# Redesigning a minibinder for a bacterial lipoyl-binding domain

The target is a bacterial lipoyl-binding domain-containing protein: MTTPVVLPQLTETMEEATITSWHKKPGDTVAKREILFEVETDKMTMEVEAIDAGVLCEILVRESEIAVVGQTVAKLADSAQGC

The starting design is a helical minibinder of 73 residues: GKKYKKIKELFKQGKPREAVKLFVENMEFLTRYYTKKFREAKKDGDKEDADIAVDRFLRQFEKNFYFLLRNLQ

Predicted complex (target, then binder):
């Protein structure tokens, strides 16, 4: 069973962002509050951290691609078997 | 990219003071974001999380400032 990782609303006016970098790859263990990816908006670059610990199963929105706020960008699971 | 589009336009228009002022305003967003995380960590008694908020702010401020400097060239 996987849990979606979504692009959060990082600033009040944000509607979308470009993912500039993934700090983790599928198969990696992710700790709570560990940086998962970086995004770029029209104002600045910001880091997005993991809300929960787990294993990164799949990246759905890749580097240089655009995500809207609330869009699932990756899947996280309790263990590799849950992928 | 989309980052600094307005700041770049101000530089092209020969308005560097306005461009720098806007950069400072954008960094105020970053400051407020991490100040909020720091305050929440302190309220929860989580010193490690409070230290993380400060460290992440400093790292991200440096990245954005370095990007600005490259665009002045």
């Amino acid at each position: 069973m996987t849990t979606p990782v979504v692009l959060p609303q990082l600033t009040e006016t944000m509607e979308e962002a470009t993912i500039t970098s993934w700090h983790k790859k599928p198969g990696d263990t992710v700790a709570k509050r560990e940086i998962l990816f970086e995004v770029e908006t029209d104002k600045m670059t910001m880091e997005v951290e993991a809300i929960d610990a787990g294993v990164l199963c799949e990246i759905l929105v890749r580097e240089s691609e655009i995500a809207v706020v609330g869009q699932t960008v990756a899947k996280l699971a309790d263990s590799a078997q849950g992928c | 990219g989309k980052k600094y589009k307005k700041i770049k336009e101000l530089f092209k228009q020969g308005k560097p003071r306005e461009a720098v002022k806007l950069f400072v305003e954008n960094m105020e967003f970053l400051t407020r974001y991490y100040t909020k995380k720091f305050r929440e960590a302190k309220k929860d008694g989580d010193k490690e999380d409070a230290d993380i908020a400060v460290d992440r702010f400093l790292r991200q401020f440096e990245k954005n400032f370095y990007f600005l400097l490259r665009n002045l060239q």

The site on the target includes strand residues E38, E40, T45, M46, E47 and E49, along with loop residues L10, T11, R33, E34, I35, T41, D42, K43 and M44. It is largely acidic, with a few basic and nonpolar side chains mixed in.

Every structure and outcome here is a model's prediction, unverified by experiment. Each trial is compared with the reference, the best design up to that point. We begin with the starting design, which the model cannot place reliably on the target, so its contacts are unknown.

## Trial 1: Y4R

Arginine replaces Y4 in the binder's first helix. How does this change predicted binding?

Prediction: It leaves binding about as is.

The added positive charge might seem to suit an acidic site, but the binder still finds no settled position.

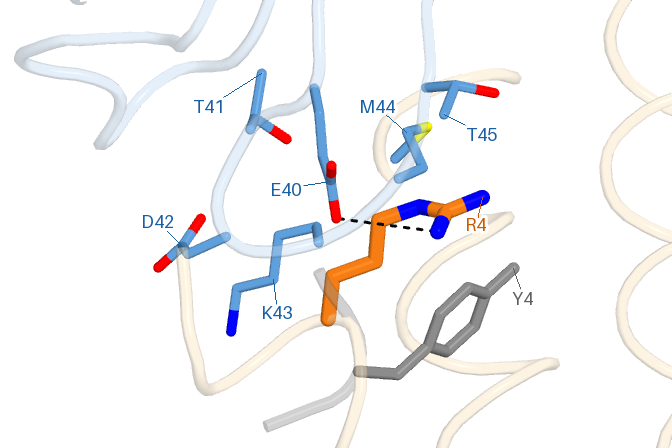
Y4R with target residues E40 to T45, showing the old side chain in gray, the new one in orange and the target's residues in blue. Here and below, any dashes link polar atoms that lie close in one sampled model; some don't hold up in repeat predictions, and the text doesn't count them.

## Trial 2: Q60Y

Q60, in the binder's third helix, becomes an aromatic tyrosine. Is this variant expected to bind worse?

Prediction: Yes, worse.

Its placement remains uncertain, so no contact can explain the drop.

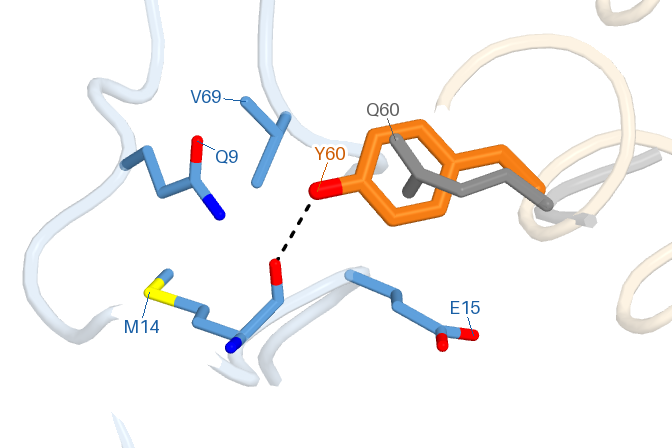
Q60Y with target Q9, M14, E15 and V69, the old binder overlaid on the new pose.

## Trial 3: N26R

In the binder's second helix, N26 gives way to a long, charged arginine. Is this predicted to improve on the reference?

Prediction: No, it is a step backward.

Neither design docks convincingly, which leaves the cause open.

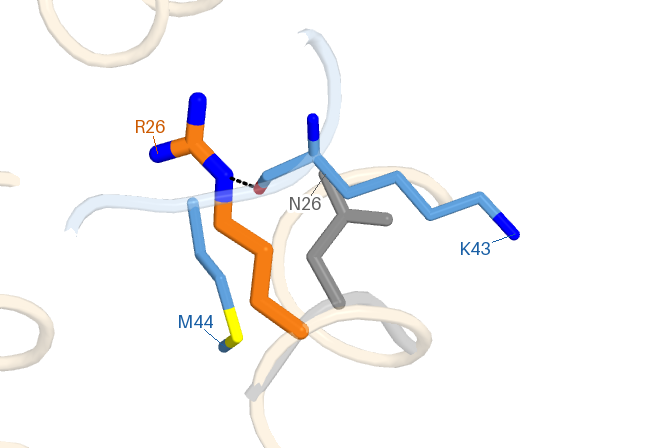
N26R with target K43 and M44.

## Trial 4: F29I and N64S

Two binder side chains shrink, F29 in the second helix and N64 in the third. Would the binder be expected to bind better or worse?

Prediction: Worse, apparently.

No dependable pose emerges, and the effects of the two replacements cannot be separated.

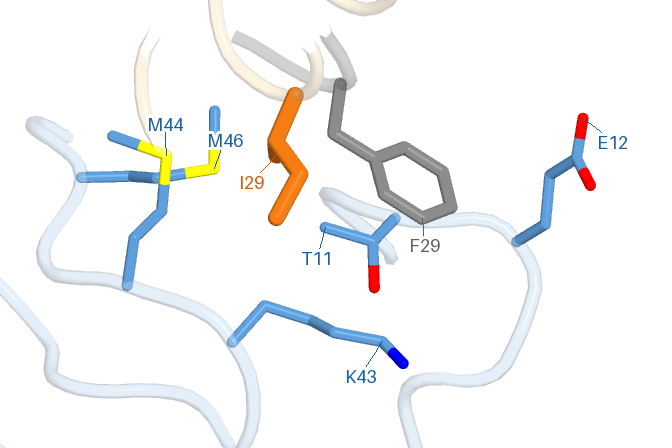
F29I with target T11, E12, K43, M44 and M46.

## Trial 5: N26Q

Glutamine keeps the amide of binder N26 but extends it by one carbon. What is the expected binding outcome?

Prediction: Likely impaired relative to the reference.

Docking is still unresolved. Since arginine also fares worse, this position may prefer a short side chain.

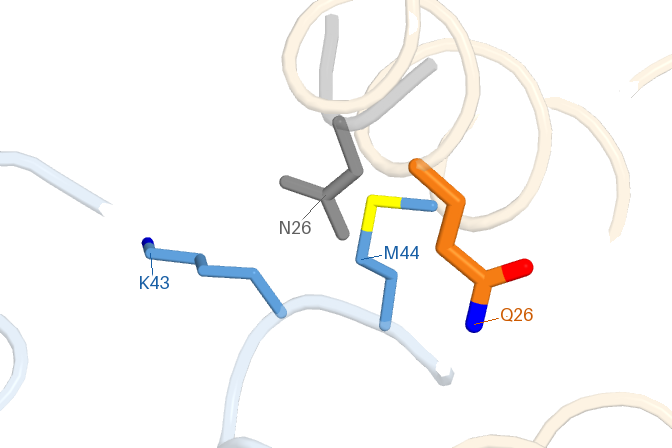
N26Q with target K43 and M44.

## Trial 6: N64Y

A bulky tyrosine takes the place of binder N64. True or false: this would cost some predicted binding?

Prediction: True, binding is lost.

The model offers no trustworthy interface to show why.

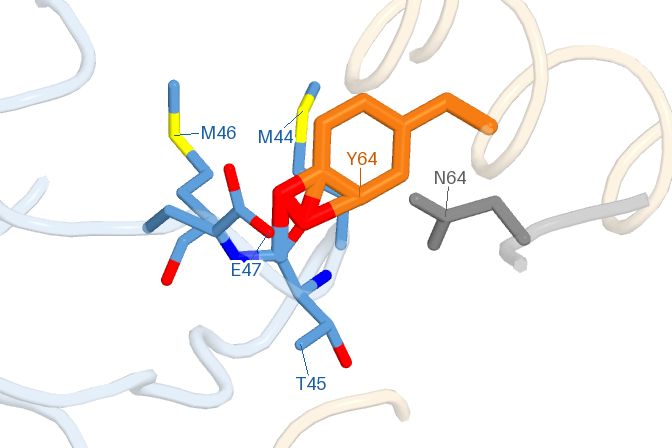
N64Y with target M44, T45, M46 and E47.

## Trial 7: K3I and Q60A

The binder's K3, in the first helix, and Q60, in the third, both turn nonpolar. What does that do to modelled binding?

Prediction: It erodes binding.

The pose stays uncertain, and either replacement could be responsible.

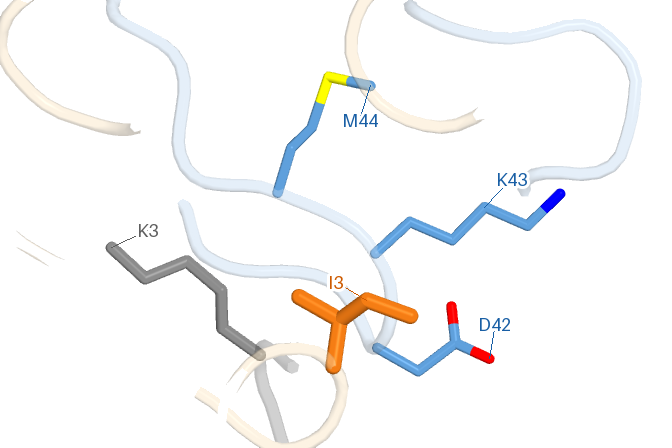
K3I with target D42, K43 and M44, the old binder overlaid on the new pose.

## Trial 8: Y34L and R56M

Nonpolar side chains replace Y34 in the binder's second helix and R56 in its third. Is the variant predicted to bind worse?

Prediction: Yes, worse.

The binder loses an aromatic ring and a charge, but there are no reliable contacts to interpret.

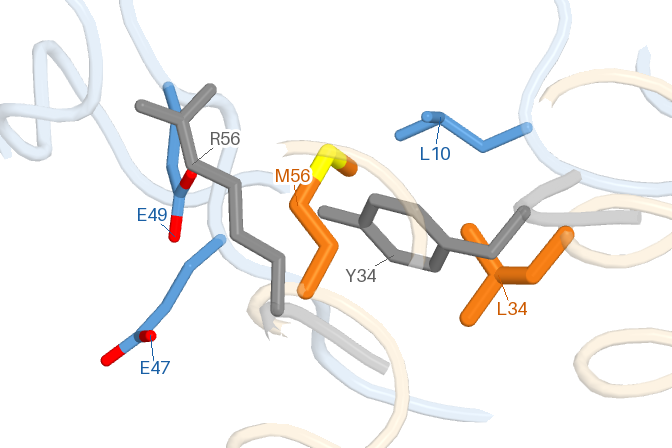
R56M and Y34L with target L10, E47 and E49, the old binder overlaid on the new pose.

## Trial 9: R56M

Now binder R56 becomes methionine on its own. Does the model rate this an improvement?

Prediction: No, roughly equal.

The binder remains unplaced. The comparison suggests that the previous drop comes from Y34L, alone or in combination. None of the replacements so far is carried forward.

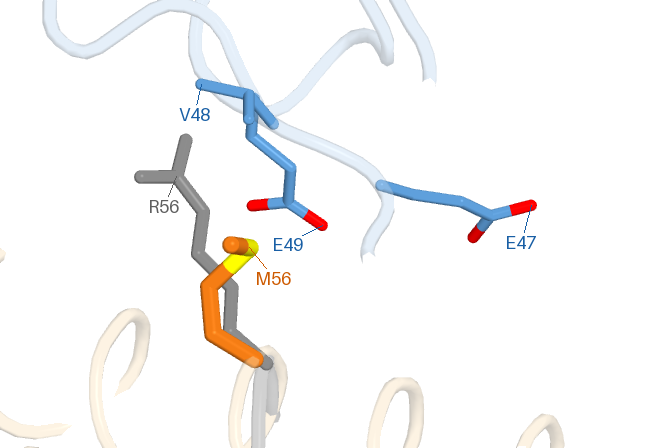
R56M with target E47, V48 and E49, the old binder overlaid on the new pose.

## Trial 10: D49Y

In the binder's third helix, the short, acidic D49 becomes tyrosine. Would modelled binding be better or worse?

Prediction: Far better.

The binder now has a well-defined pose. Its Y49 rests against target R33 and E49 and hydrogen-bonds to that glutamate. Tyrosine probably suits this oppositely charged pair because it offers both a broad ring and a hydrogen-bond donor, whereas aspartate has little reach and could repel target E49. D49Y joins the reference.

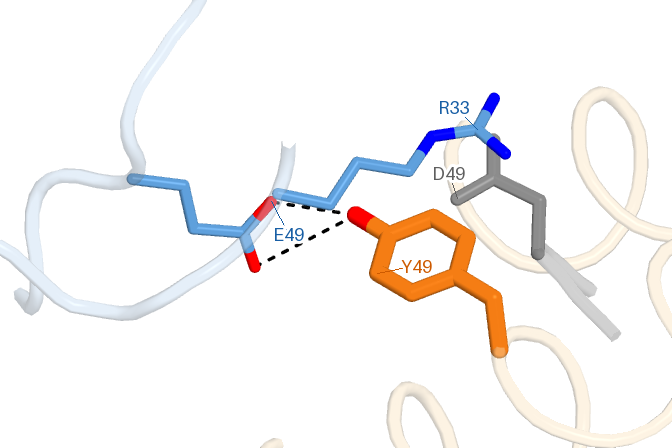
D49Y with target R33 and E49.

## Trial 11: Y34T and R56V

Both positions receive small, branched side chains. In the reference, binder Y34 only grazes target E47 and E49. Binder R56 hydrogen-bonds to the backbone of target R33, lies against I35 and forms a salt bridge with E49. What outcome is expected?

Prediction: Likely much impaired relative to the reference.

The defined pose disappears. Valine cannot make arginine's polar contacts, and both new residues are poor helix formers, so either could contribute. R56M may have been neutral earlier because there was no settled interface to lose.

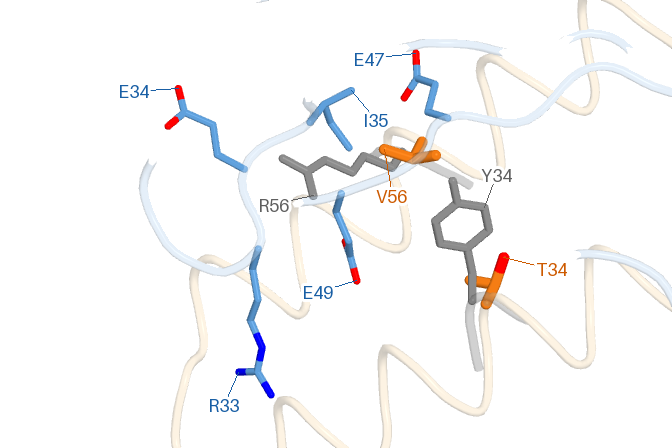
R56V and Y34T with target R33, E34, I35, E47 and E49.

## Trial 12: Y49K

Lysine replaces binder Y49, which contacts target R33 and hydrogen-bonds to target E49. True or false: the binder would lose predicted binding?

Prediction: True, and the loss is large.

The model can no longer place the binder. Lysine could in principle pair with target E49, but it lacks the ring and may be repelled by the neighboring R33.

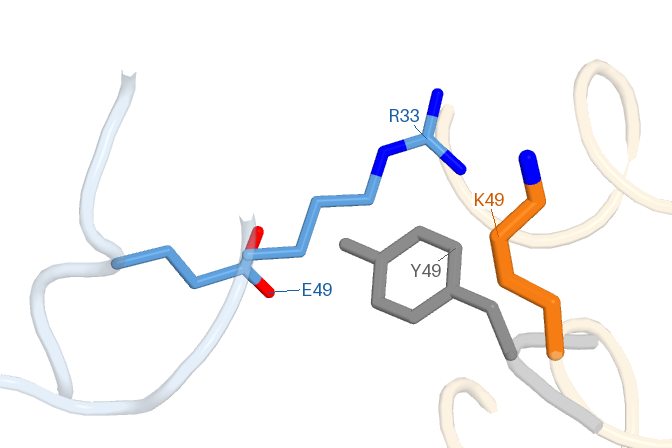
Y49K with target R33 and E49.

## Trial 13: Y49E and R56Y

Binder Y49, which spans target R33 and E49, becomes glutamate. Binder R56, which touches those two and I35, becomes tyrosine. How does predicted binding change?

Prediction: It weakens.

A pose survives. The binder's new glutamate forms a salt bridge with target R33, while Y56 keeps the hydrogen bond to R33's backbone and leans on target E49. Other contacts shift both ways, including a new salt bridge from binder K3 to target E40.

However, target E49 loses its hydrogen bond from position 49, its salt bridge from position 56 and its contact with binder K37. That plausibly outweighs the gains, though neither replacement can be singled out.

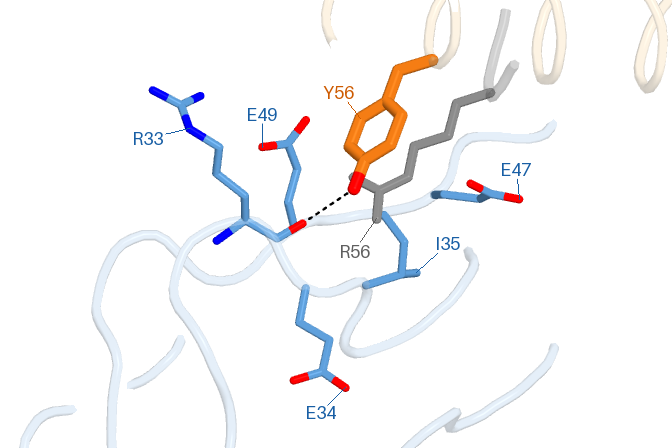
R56Y with target R33, E34, I35, E47 and E49.

## Trial 14: G1M and K3I

Two nonpolar side chains arrive at the binder's N-terminus. In the reference, G1 just brushes target E40, and K3 lightly touches E40 through K43. Is the variant expected to bind worse?

Prediction: No, better.

Binder M1 only skims target D42, but I3 makes a backbone-to-backbone hydrogen bond with D42 and sits against K43. Binder K2 gains a salt bridge with target E40. Binder N64 gains contact with target M44 and a hydrogen bond to the backbone of T45, while binder N26 loses touch with M44.

Removing a positive charge beside target K43 may help this end settle. Still, the credit belongs to the pair, especially as K3I was also part of the weaker variant in trial 7. Both replacements join the reference.

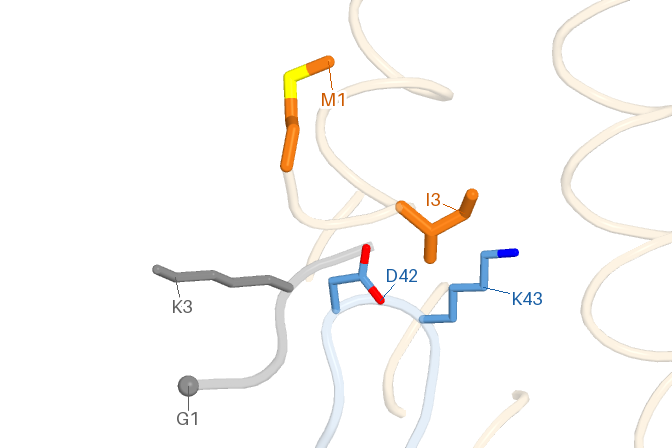
K3I and G1M with target D42 and K43, the old binder overlaid on the new pose.

## Trial 15: L30E

L30, in the binder's second helix, nestles against target M44 and now becomes glutamate. Is that predicted to be an improvement?

Prediction: No, a large step backward.

The binder loses its defined placement. A charge is probably costly to bury against methionine, where leucine provides a matching nonpolar surface.

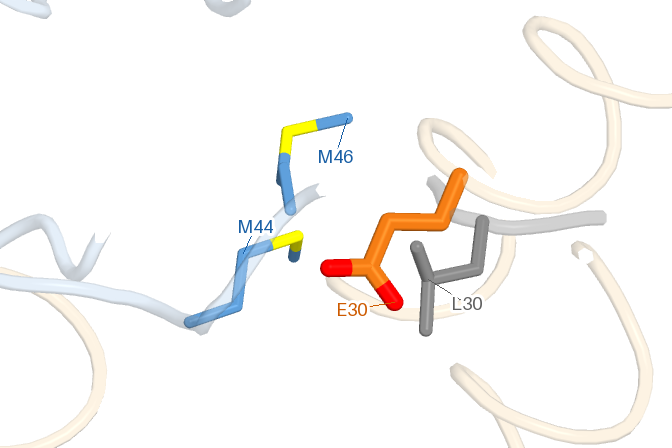
L30E with target M44 and M46, the variant overlaid on the earlier design's pose.

## Trial 16: N64A

Alanine replaces binder N64, which touches target M44 and hydrogen-bonds to T45, including its backbone. Would predicted binding be better or worse?

Prediction: Much worse, apparently.

A64 makes no consistent target contact. Binder N26 and L30 pick up contacts with target M44 and M46 respectively, but the K2 salt bridge to target E40 and the Q60 contact with target E47 vanish. The amide likely anchors the binder to the target's strand, a role that would also fit the earlier declines with tyrosine and, alongside F29I, serine.

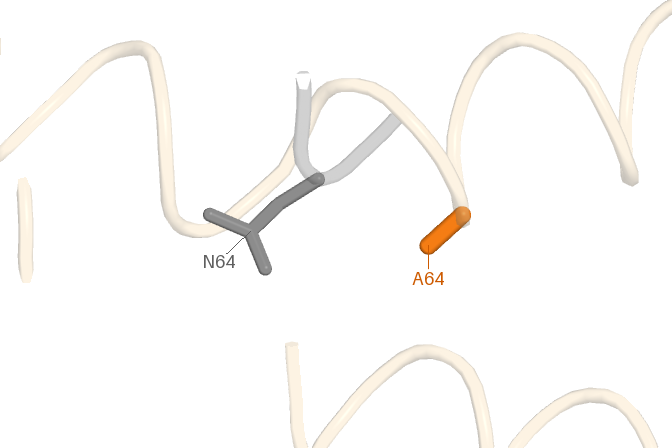
N64A, with the old binder overlaid on the new pose and no target residue near enough to draw.

## Trial 17: K2I and N26R

Binder K2, which forms a salt bridge with target E40 and touches D42, becomes isoleucine. Binder N26, which hydrogen-bonds to the backbone of target K43, becomes arginine. What is the expected outcome?

Prediction: Likely far weaker than the reference.

I2 contacts target E40 and hydrogen-bonds to it through its own backbone, but the salt bridge is gone. R26 keeps the bond to target K43 and lies against K43 and M44. Meanwhile, binder I3 loses its bond to target D42, and N64 loses both M44 and the T45 backbone. The missing charge, the longer arginine or both may unsettle these neighbors.

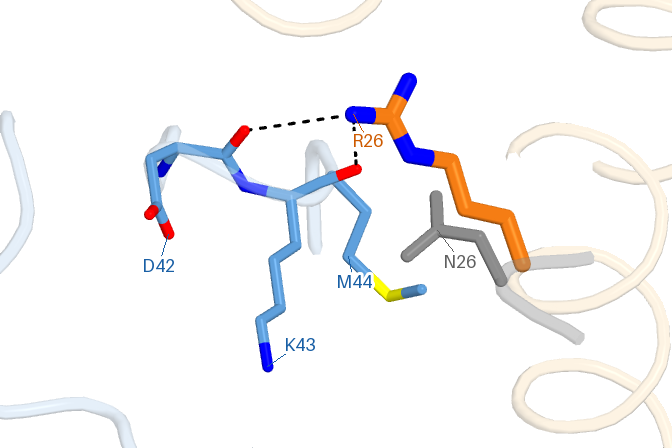
N26R with target D42, K43 and M44.

## What this target wants

The best design comes from trial 14 and carries G1M, K3I and D49Y. It has a confidently modelled interface and is predicted to bind far better than the start.

Its sequence is: MKIYKKIKELFKQGKPREAVKLFVENMEFLTRYYTKKFREAKKDGDKEYADIAVDRFLRQFEKNFYFLLRNLQ

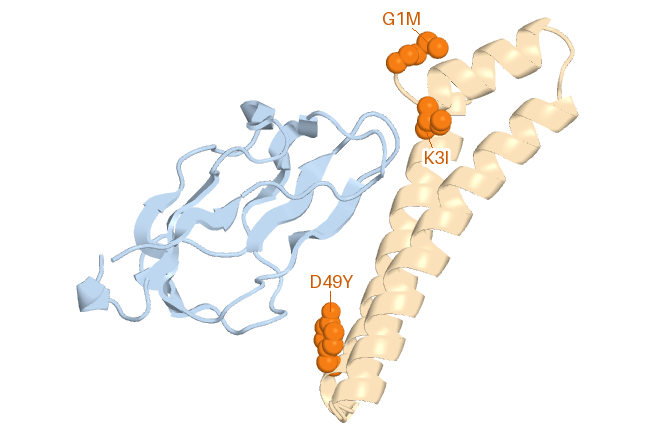
The whole final complex, with the target in pale blue, the binder in pale orange and the side chains that differ from the start as orange spheres.

The predictions favor tyrosine at binder position 49, spanning target R33 and E49, where a single replacement brings a large gain. Nearby, the model uses long, basic side chains, binder R56 and K37, to pair with target E49. Binder R59 and K63 pair with target E47 and E38, and binder D44 and D46 with target R33, though K37 and these four are never varied.

Around target M44 and M46, the predictions favor nonpolar cover from binder F29, L30 and Y33, flanked by short amides at 26 and 64 that hydrogen-bond to the target's backbone. At the N-terminus they favor M1 and I3 together, with K2 available for target E40.

They argue against lysine at binder position 49, glutamate at 30, longer side chains at 26 and giving up the asparagine at 64. Variants of the docked binder that replace R56 or K2 also decline, although always with a second replacement present. Acidic as this site is, the model rewards well-placed hydrogen bonds and nonpolar contacts over simply adding positive charge.